# Nanobody side chains at the surface of protein-L-isoaspartate O-methyltransferase

The target is protein-L-isoaspartate O-methyltransferase from Alphaproteobacteria: MDYDFQRKNMVDCQLKPNKVVDEKIIEAFLNVPREIFVNKNKISQSYIDDTLNLNKNRYLINPMIIAKMIQALNIKENHTILTLGSGIGYTSIILSHLCNTVIGIESIKSFYDFSSDILAQLDVNNVVIIKEKIENGYPDQQPYDSIIIEGGVNKVPLEILNQLSENGSLVAIEIDKNNIGKAVLYNNHKSGLIKNYLFDAYIPLFDGFKNKVLFEL

The starting binder is a nanobody, numbered sequentially along its chain: EVQLLESGGGLVQAGDSLRLSCAASGRNFSRAAMGWFRQAPGKEREFVAAIRGISRATYYADSVKGRFTISRDNAKNTVYLQMNSLKPEDTAIYYCAATNGIVRLELDLEDTYDYWGQGTQVTVSS

Predicted starting complex, target first:
Amino acid sequence: MDYDFQRKNMVDCQLKPNKVVDEKIIEAFLNVPREIFVNKNKISQSYIDDTLNLNKNRYLINPMIIAKMIQALNIKENHTILTLGSGIGYTSIILSHLCNTVIGIESIKSFYDFSSDILAQLDVNNVVIIKEKIENGYPDQQPYDSIIIEGGVNKVPLEILNQLSENGSLVAIEIDKNNIGKAVLYNNHKSGLIKNYLFDAYIPLFDGFKNKVLFEL
Amino acid sequence: EVQLLESGGGLVQAGDSLRLSCAASGRNFSRAAMGWFRQAPGKEREFVAAIRGISRATYYADSVKGRFTISRDNAKNTVYLQMNSLKPEDTAIYYCAATNGIVRLELDLEDTYDYWGQGTQVTVSS
């Protein structure tokens, strides 16, 4: 398999045609071998234009979807980024090429262990994966210039939005009651929190971001 | 030439302990994940335990948690399985397995592993 060729085709045929045009983002996707994050029995599917199920409610997000989410954040080299549900660390490592520091939150032991090991294997020094529940964000290191949720949510909790720096941004895929998904961007503007629609997209709901059994207490 | 050689199997009684060893040769396995699988008569081979090379994180099948401990000695290129409180249900051929050094996510799947030993018999009488 020539994965370098497949990776270039992913950029040329999936990313660029869908208006992923930022040169630093394109370079980041070219520099991160997606195939090393995929289980051996699915490695031939590494560069398909689809989301791969990693089991345990974690996903390797469709390349076009995750690239458009990242581009919407308008990341700067001095930024600190929080990722929620970091899974295998692919998105975190892509982000590491774009910013100063990535903090990834992963609650599932096997994914935390894997992503920690892959960071060491690739000698990535500006990503820290923390084993914690994902639904609370990570207040201990707030504020964040950008937050990305790497799975579907019914609604982004205000508690997580409050962890954004002034002028910080959060991108997520919100899933409605009919299972219709929309990528949305929240901006923490001086005049208040602003929410904008970006594009239609679906990623299955994270368990930690499903409806809580709520008002009944 | 890569070889995994299991040893330490035998006949024991319920409640006893046994320690299996798997000596690896032919390459450096310090970054490889290594694991143990077992196959009882008439059954499919099943996952028992695994250990990562870099972080040394460990994983266990539910049926053996709290009783079995996997460990490794990278200087000796060897992985161990300490089996305590053995039950007749633990009777099986135990196979050692290793990856080729690439970090892998799902260590409880046979397909994850590139190298396999020939197995060692463990028999637990009641």

All structures and binding changes described here are computed predictions, not measurements.

## CDR2 and CDR3 along the target's helices

Q: The first candidate makes I54V/A57V in CDR2 and R104Y in CDR3. How does it compare with the starting design?

A: It is predicted to bind far worse. Binder I54 originally rests against target D117 and A120, and A57 against target D113, while R104 only grazes the surface. Valine shortens the first side chain and enlarges the second, which may spoil the fit, but the candidate has no reliable pose to confirm this. The starting design remains the running best.

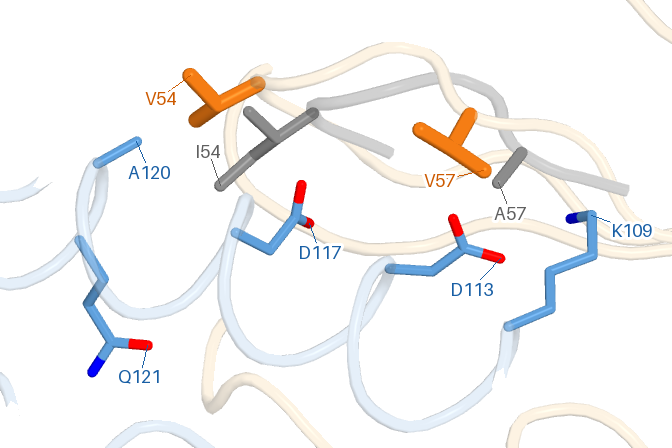
Swaps I54V/A57V near target D113, D117 and A120, with old side chains gray, new ones orange and target residues blue. These views use one predicted model apiece and draw its polar contacts as dashes; some don't hold up in repeat predictions, and the text doesn't count them.

Q: What follows from A57E in CDR2 with L105F/D111N in CDR3?

A: Computed binding drops sharply, and the swaps are discarded. Glutamate at binder position 57 would bring a negative charge beside target D113, a plausible source of repulsion. Binder L105 had been lying against target F111 and F114, and binder D111 brushing the K40 and N41 loop. The new arrangement is too uncertain to divide the blame.

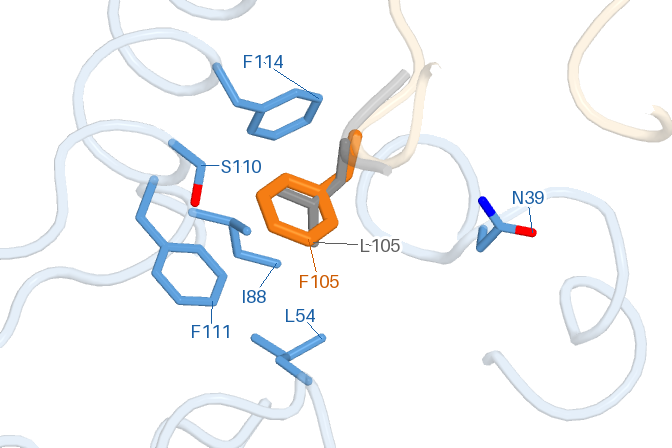
Swap L105F with target I88, S110, F111 and F114.

Q: How does the nanobody fare with G101L/L105V/E106K, all in CDR3?

A: Predicted affinity decreases greatly, so the running best stands. Binder E106 had hydrogen-bonded to target N39, and lysine reverses its charge. Valine has less reach than leucine toward the target's phenylalanines, and replacing G101, at the fringe near target Q121, may restrict the loop's backbone. These remain possibilities, since no dependable complex emerges.

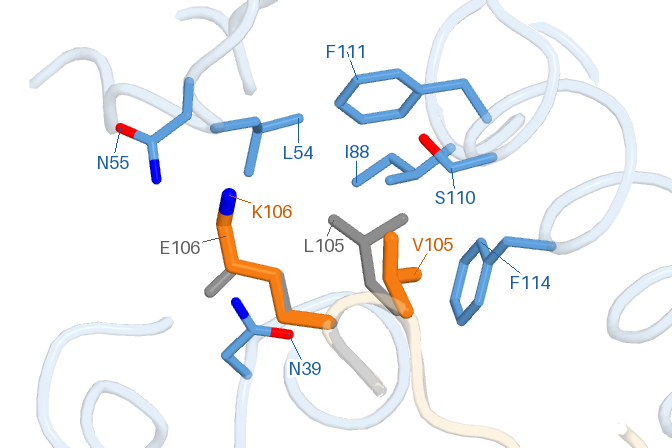
Swaps L105V/E106K laid onto the earlier pose, with target N39, F111 and F114.

## The aromatic patch and its surroundings

Q: Suppose L105F is paired with R31K in CDR1. What happens?

A: The pair is predicted to weaken binding and is not kept. Binder F105 stays against target F111 and F114 and also reaches I88, while K31 gives up the arginine's faint touch on target Q121. Beside target D113, binder R52 gains packing and Y59 loses it. These contacts do not clearly explain the decline, but they show that touching more hydrophobic surface is no guarantee of improvement.

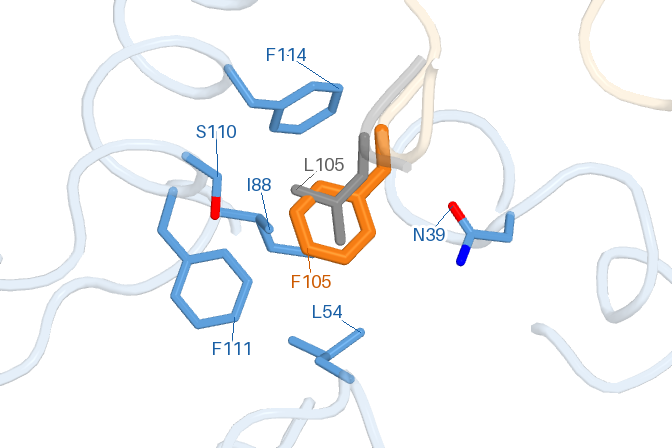
Swap L105F alongside target I88, F111 and F114.

Q: And if L105F comes with Y59L in CDR2 and D111Y in CDR3?

A: This candidate is predicted to bind worse than the starting design, which stays the running best. Binder Y59 had packed against target S110 and D113 and hydrogen-bonded to D113, whereas leucine holds no lasting contact. Binder Y111 gains packing and hydrogen bonds at target K40 and N41, and F105 touches target S110, F111 and F114. L105F has now appeared in several weaker candidates, which makes it a suspect, though it is never tested alone.

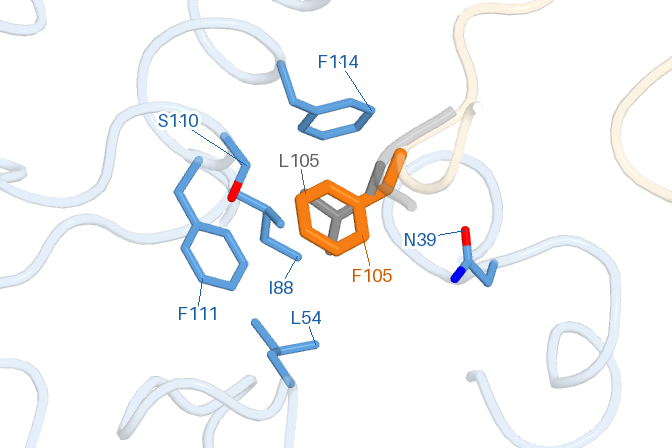
Swap L105F next to target S110, F111 and F114.

Q: What is the effect of I102Q/L105N, which puts two amides into CDR3?

A: Predicted affinity increases, and this candidate becomes the running best. Binder I102 had only skimmed target Q121, but the longer glutamine settles against target I36. Binder N105 keeps the contact with target F114, although not with F111 in this pose. The gain could come from the new packing, or from polar groups suiting partly exposed positions. Neither swap can claim it alone.

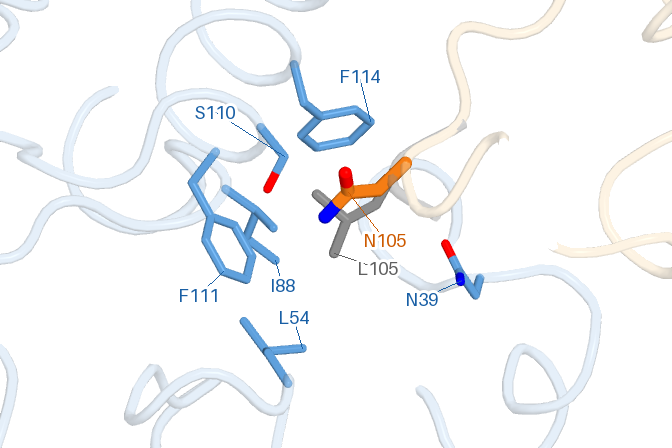
Swap L105N with target F111 and F114.

## Around target D113 and D117

Q: With I102Q/L105N carried forward, what does I54N/A57R/V103W do?

A: It is predicted to weaken binding severely and is dropped. Binder V103, in CDR3, nestles among target F114, D117, I118 and Q121, with a backbone hydrogen bond to Q121. Tryptophan is probably too bulky for that space. In CDR2, R57 might in principle pair with target D113, while N54 gives up a hydrophobic side chain, but no trustworthy pose shows what either does.

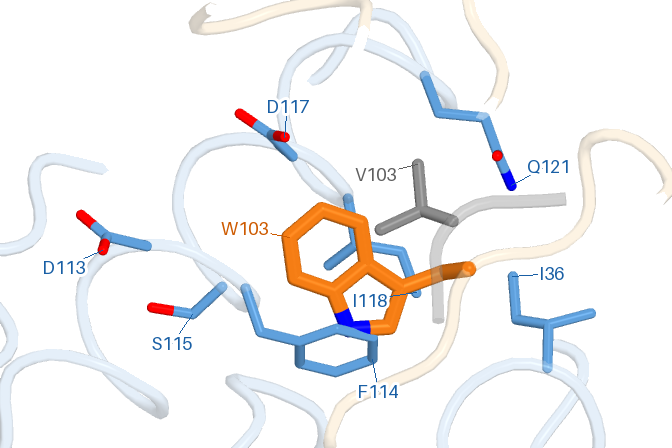
Swap V103W laid onto the earlier pose, among target F114, D117, I118 and Q121.

Q: Where does R31H/I54T/D114S, one swap in each CDR, leave the design?

A: Computed binding goes down steeply, leaving the running best unchanged. Binder D114 had formed a salt bridge with target K40, and the uncharged serine scarcely reaches that lysine. Binder T54 only grazes target D117, where isoleucine had packed against D117 and A120, and H31 loses a marginal contact. The lost charge pair and thinner packing are the likeliest causes.

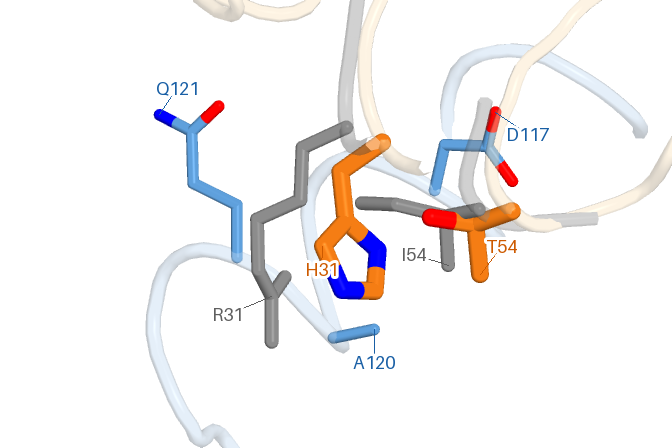
Swaps I54T/R31H near target D117, A120 and Q121.

Q: What comes of S55G/Y59M in CDR2 together with E106S in CDR3?

A: The candidate is predicted to bind better and takes over as the running best. Binder G55 loses serine's side-chain hydrogen bond to target D117 but keeps the backbone one, and binder R52 now packs against D117 too. S106 still hydrogen-bonds to target N39, while M59 makes no stable contact. Glycine may let the loop settle more comfortably, and removing a glutamate may help near an acidic helix, though the contacts alone do not account for the gain. The tyrosine's bond to target D113 is evidently dispensable in this combination.

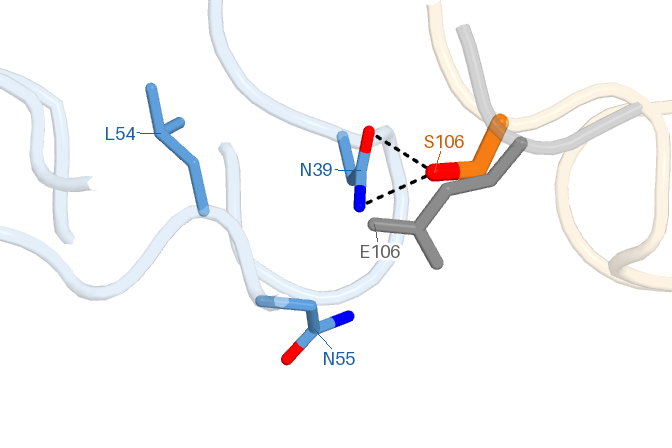
Swap E106S beside target N39.

## Around target F114 and the neighbouring CDR2 contacts

Q: The running best now carries S55G/Y59M/I102Q/L105N/E106S. How does it respond to R52Q in CDR2 and R104K/N105S in CDR3?

A: Predicted affinity falls a long way, and the swaps are set aside. In the running best, binder R52 lies across target D113, F114 and D117, R104 packs against target K40, and N105 touches target F111 and F114. Glutamine removes a positive charge from between two aspartates, and serine offers the rings less surface. Either could matter, but the candidate cannot be placed with confidence.

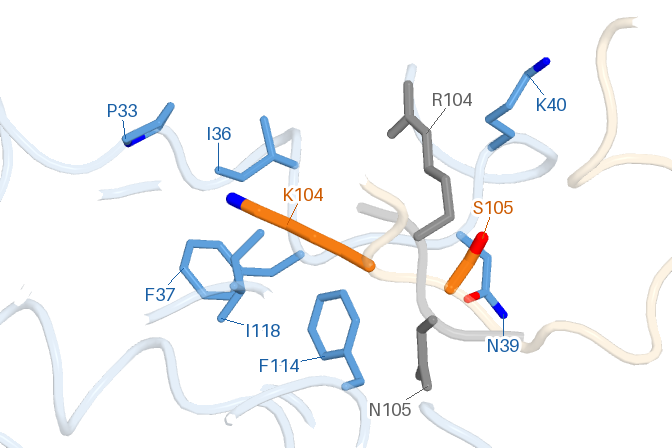
Swaps R104K/N105S laid onto the earlier pose, with target N39, K40 and F114.

Q: What does V103E/R104N do in the middle of CDR3?

A: Binding is predicted to weaken greatly, so neither swap is kept. Glutamate would put a charge where binder V103 meets hydrophobic target F114 and I118, close to the like-charged D117. Asparagine lacks the long chain that R104 lays against target K40. With no credible pose, both explanations are inferences from the old contacts.

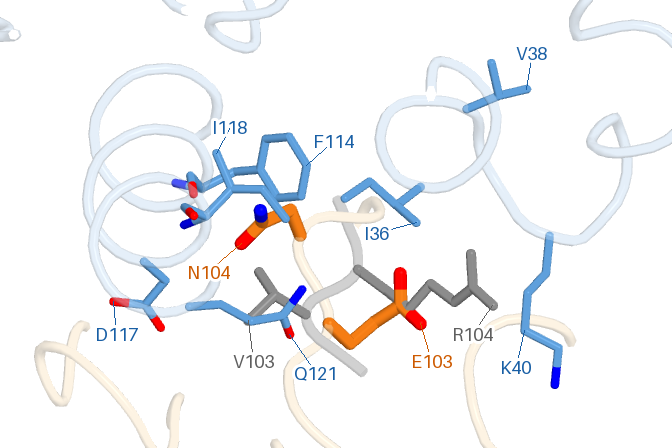
Swaps R104N/V103E laid onto the earlier pose, with target K40, F114, D117 and I118.

Q: How do the CDR2 swaps G55A/A57I turn out?

A: Computed binding goes down by a wide margin, and the running best holds. Binder G55 bonds to target D117 through its backbone, and A57 sits against target D113. Serine was accommodated at 55 in earlier designs, so crowding by isoleucine at 57 seems the stronger suspect. The modelled complex is too doubtful to settle it.

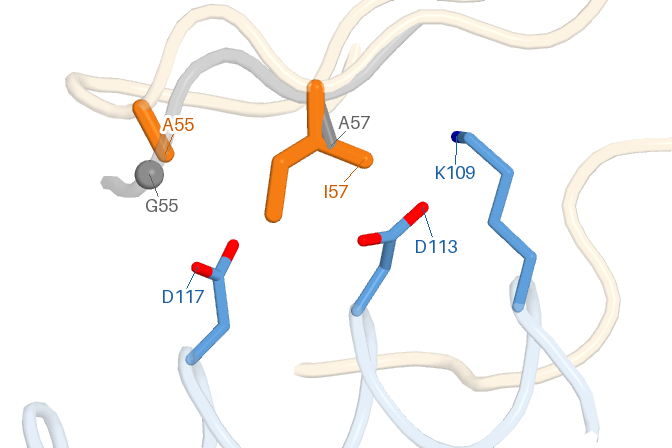
Swaps A57I/G55A laid onto the earlier pose, near target K109, D113 and D117.

## The target's K40 loop and Q121

Q: What happens with D111G/D114E, toward the end of CDR3?

A: This candidate is predicted to bind much worse and is not adopted. Glycine removes the side chain with which binder D111 leans on target N41. Glutamate keeps the charge of binder D114, but its extra length may misalign the salt bridge to target K40. No reliable structure is available to separate the two effects.

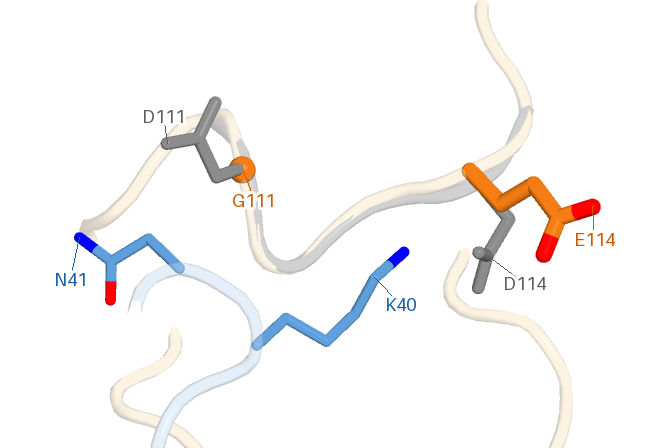
Swaps D111G/D114E laid onto the earlier pose, beside target K40 and N41.

Q: What if D114E is combined with A57Q and Q102T instead?

A: Predicted affinity decreases sharply, and the running best is retained. In that design, binder Q102 packs against target I36 and hydrogen-bonds to Q121, and threonine may be too short to do both. The candidate also enlarges binder A57 and alters the partner of target K40. Its pose is uncertain, so no single swap can be blamed.

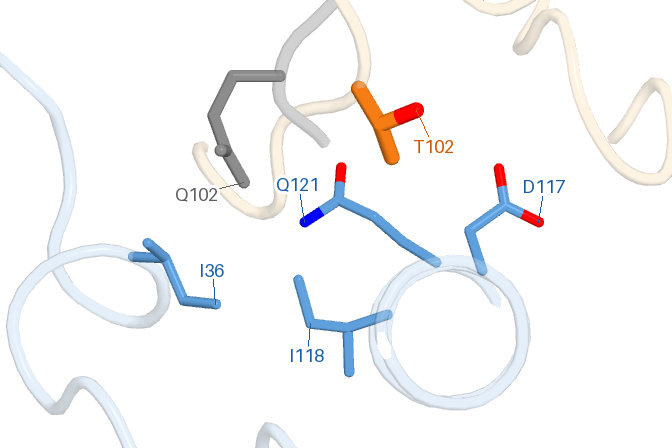
Swap Q102T laid onto the earlier pose, with target I36 and Q121.

Q: How does I54K in CDR2 perform alongside V103M/R104E in CDR3?

A: The combination is predicted to weaken binding greatly and is rejected. On paper, binder K54 could attract target D117 and E104 could attract target K40, yet no convincing complex forms. The old I54 packs against target D117 and Q121, and V103 fills a snug site that methionine may overrun. Shape may matter more here than opportunities to pair charges.

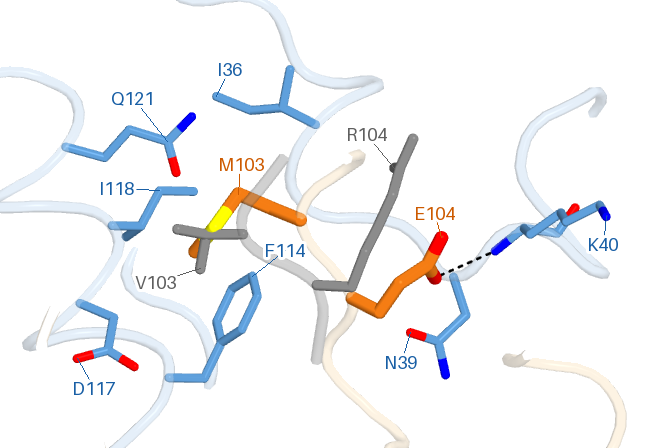
Swaps V103M/R104E with target K40, F114, D117, I118 and Q121.

Q: What results from trimming CDR3 with Q102A/T112S?

A: Computed binding goes far down, and the running best is unchanged. Binder A102 loses the packing on target I36 and the hydrogen bond to Q121, which it now only brushes. S112 loses a faint contact with target K40, and binder R104 ends up close to that like-charged lysine. The missing glutamine is the probable main cause, perhaps compounded by repulsion.

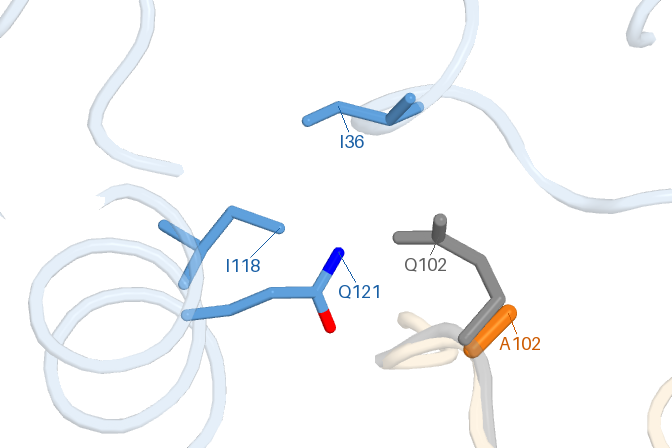
Swap Q102A near target I36, I118 and Q121.

## What the target wants from a binder

The best design overall carries S55G/Y59M/I102Q/L105N/E106S. It has a confidently modelled interface and is predicted to bind better than the start: EVQLLESGGGLVQAGDSLRLSCAASGRNFSRAAMGWFRQAPGKEREFVAAIRGIGRATMYADSVKGRFTISRDNAKNTVYLQMNSLKPEDTAIYYCAATNGQVRNSLDLEDTYDYWGQGTQVTVSS

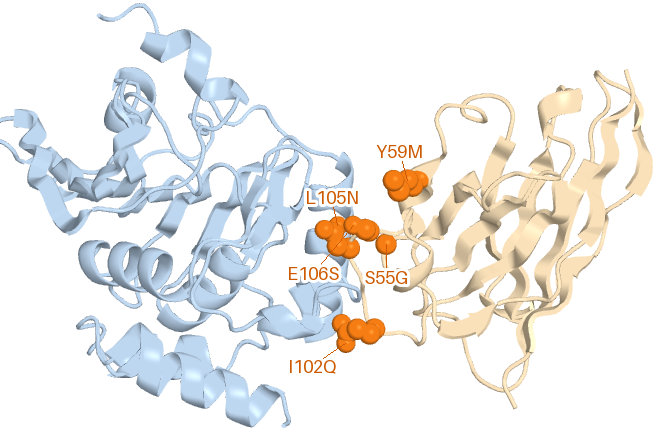
The whole final complex, with the target pale blue, the binder pale orange and side chains that differ from the start as orange spheres.

In CDR3, the predictions favor a compact hydrophobic V103 against target F114 and I118, with its backbone bonded to Q121. Beside it, they favor a long, polar Q102 spanning target I36 and Q121. Modest polar side chains suffice at N105, on the target's phenylalanines, and at S106, bonded to target N39. The target's K40 and N41 loop is held by packing from binder R104 and D111 and by a salt bridge from binder D114.

In CDR2, the predictions favor a positive R52 across target D113, F114 and D117, a hydrophobic I54, and small residues at 55 and 57. The backbones of binder G55 and T58 hydrogen-bond to target D117 and K109 respectively, while position 59 need not make a steady contact.

They disfavor candidates that enlarge A57, add bulk or charge at 103, shorten Q102, put phenylalanine at 105, or replace binder I54, R104 or D114. Every swap was tested in company, so these preferences are inferences from combinations.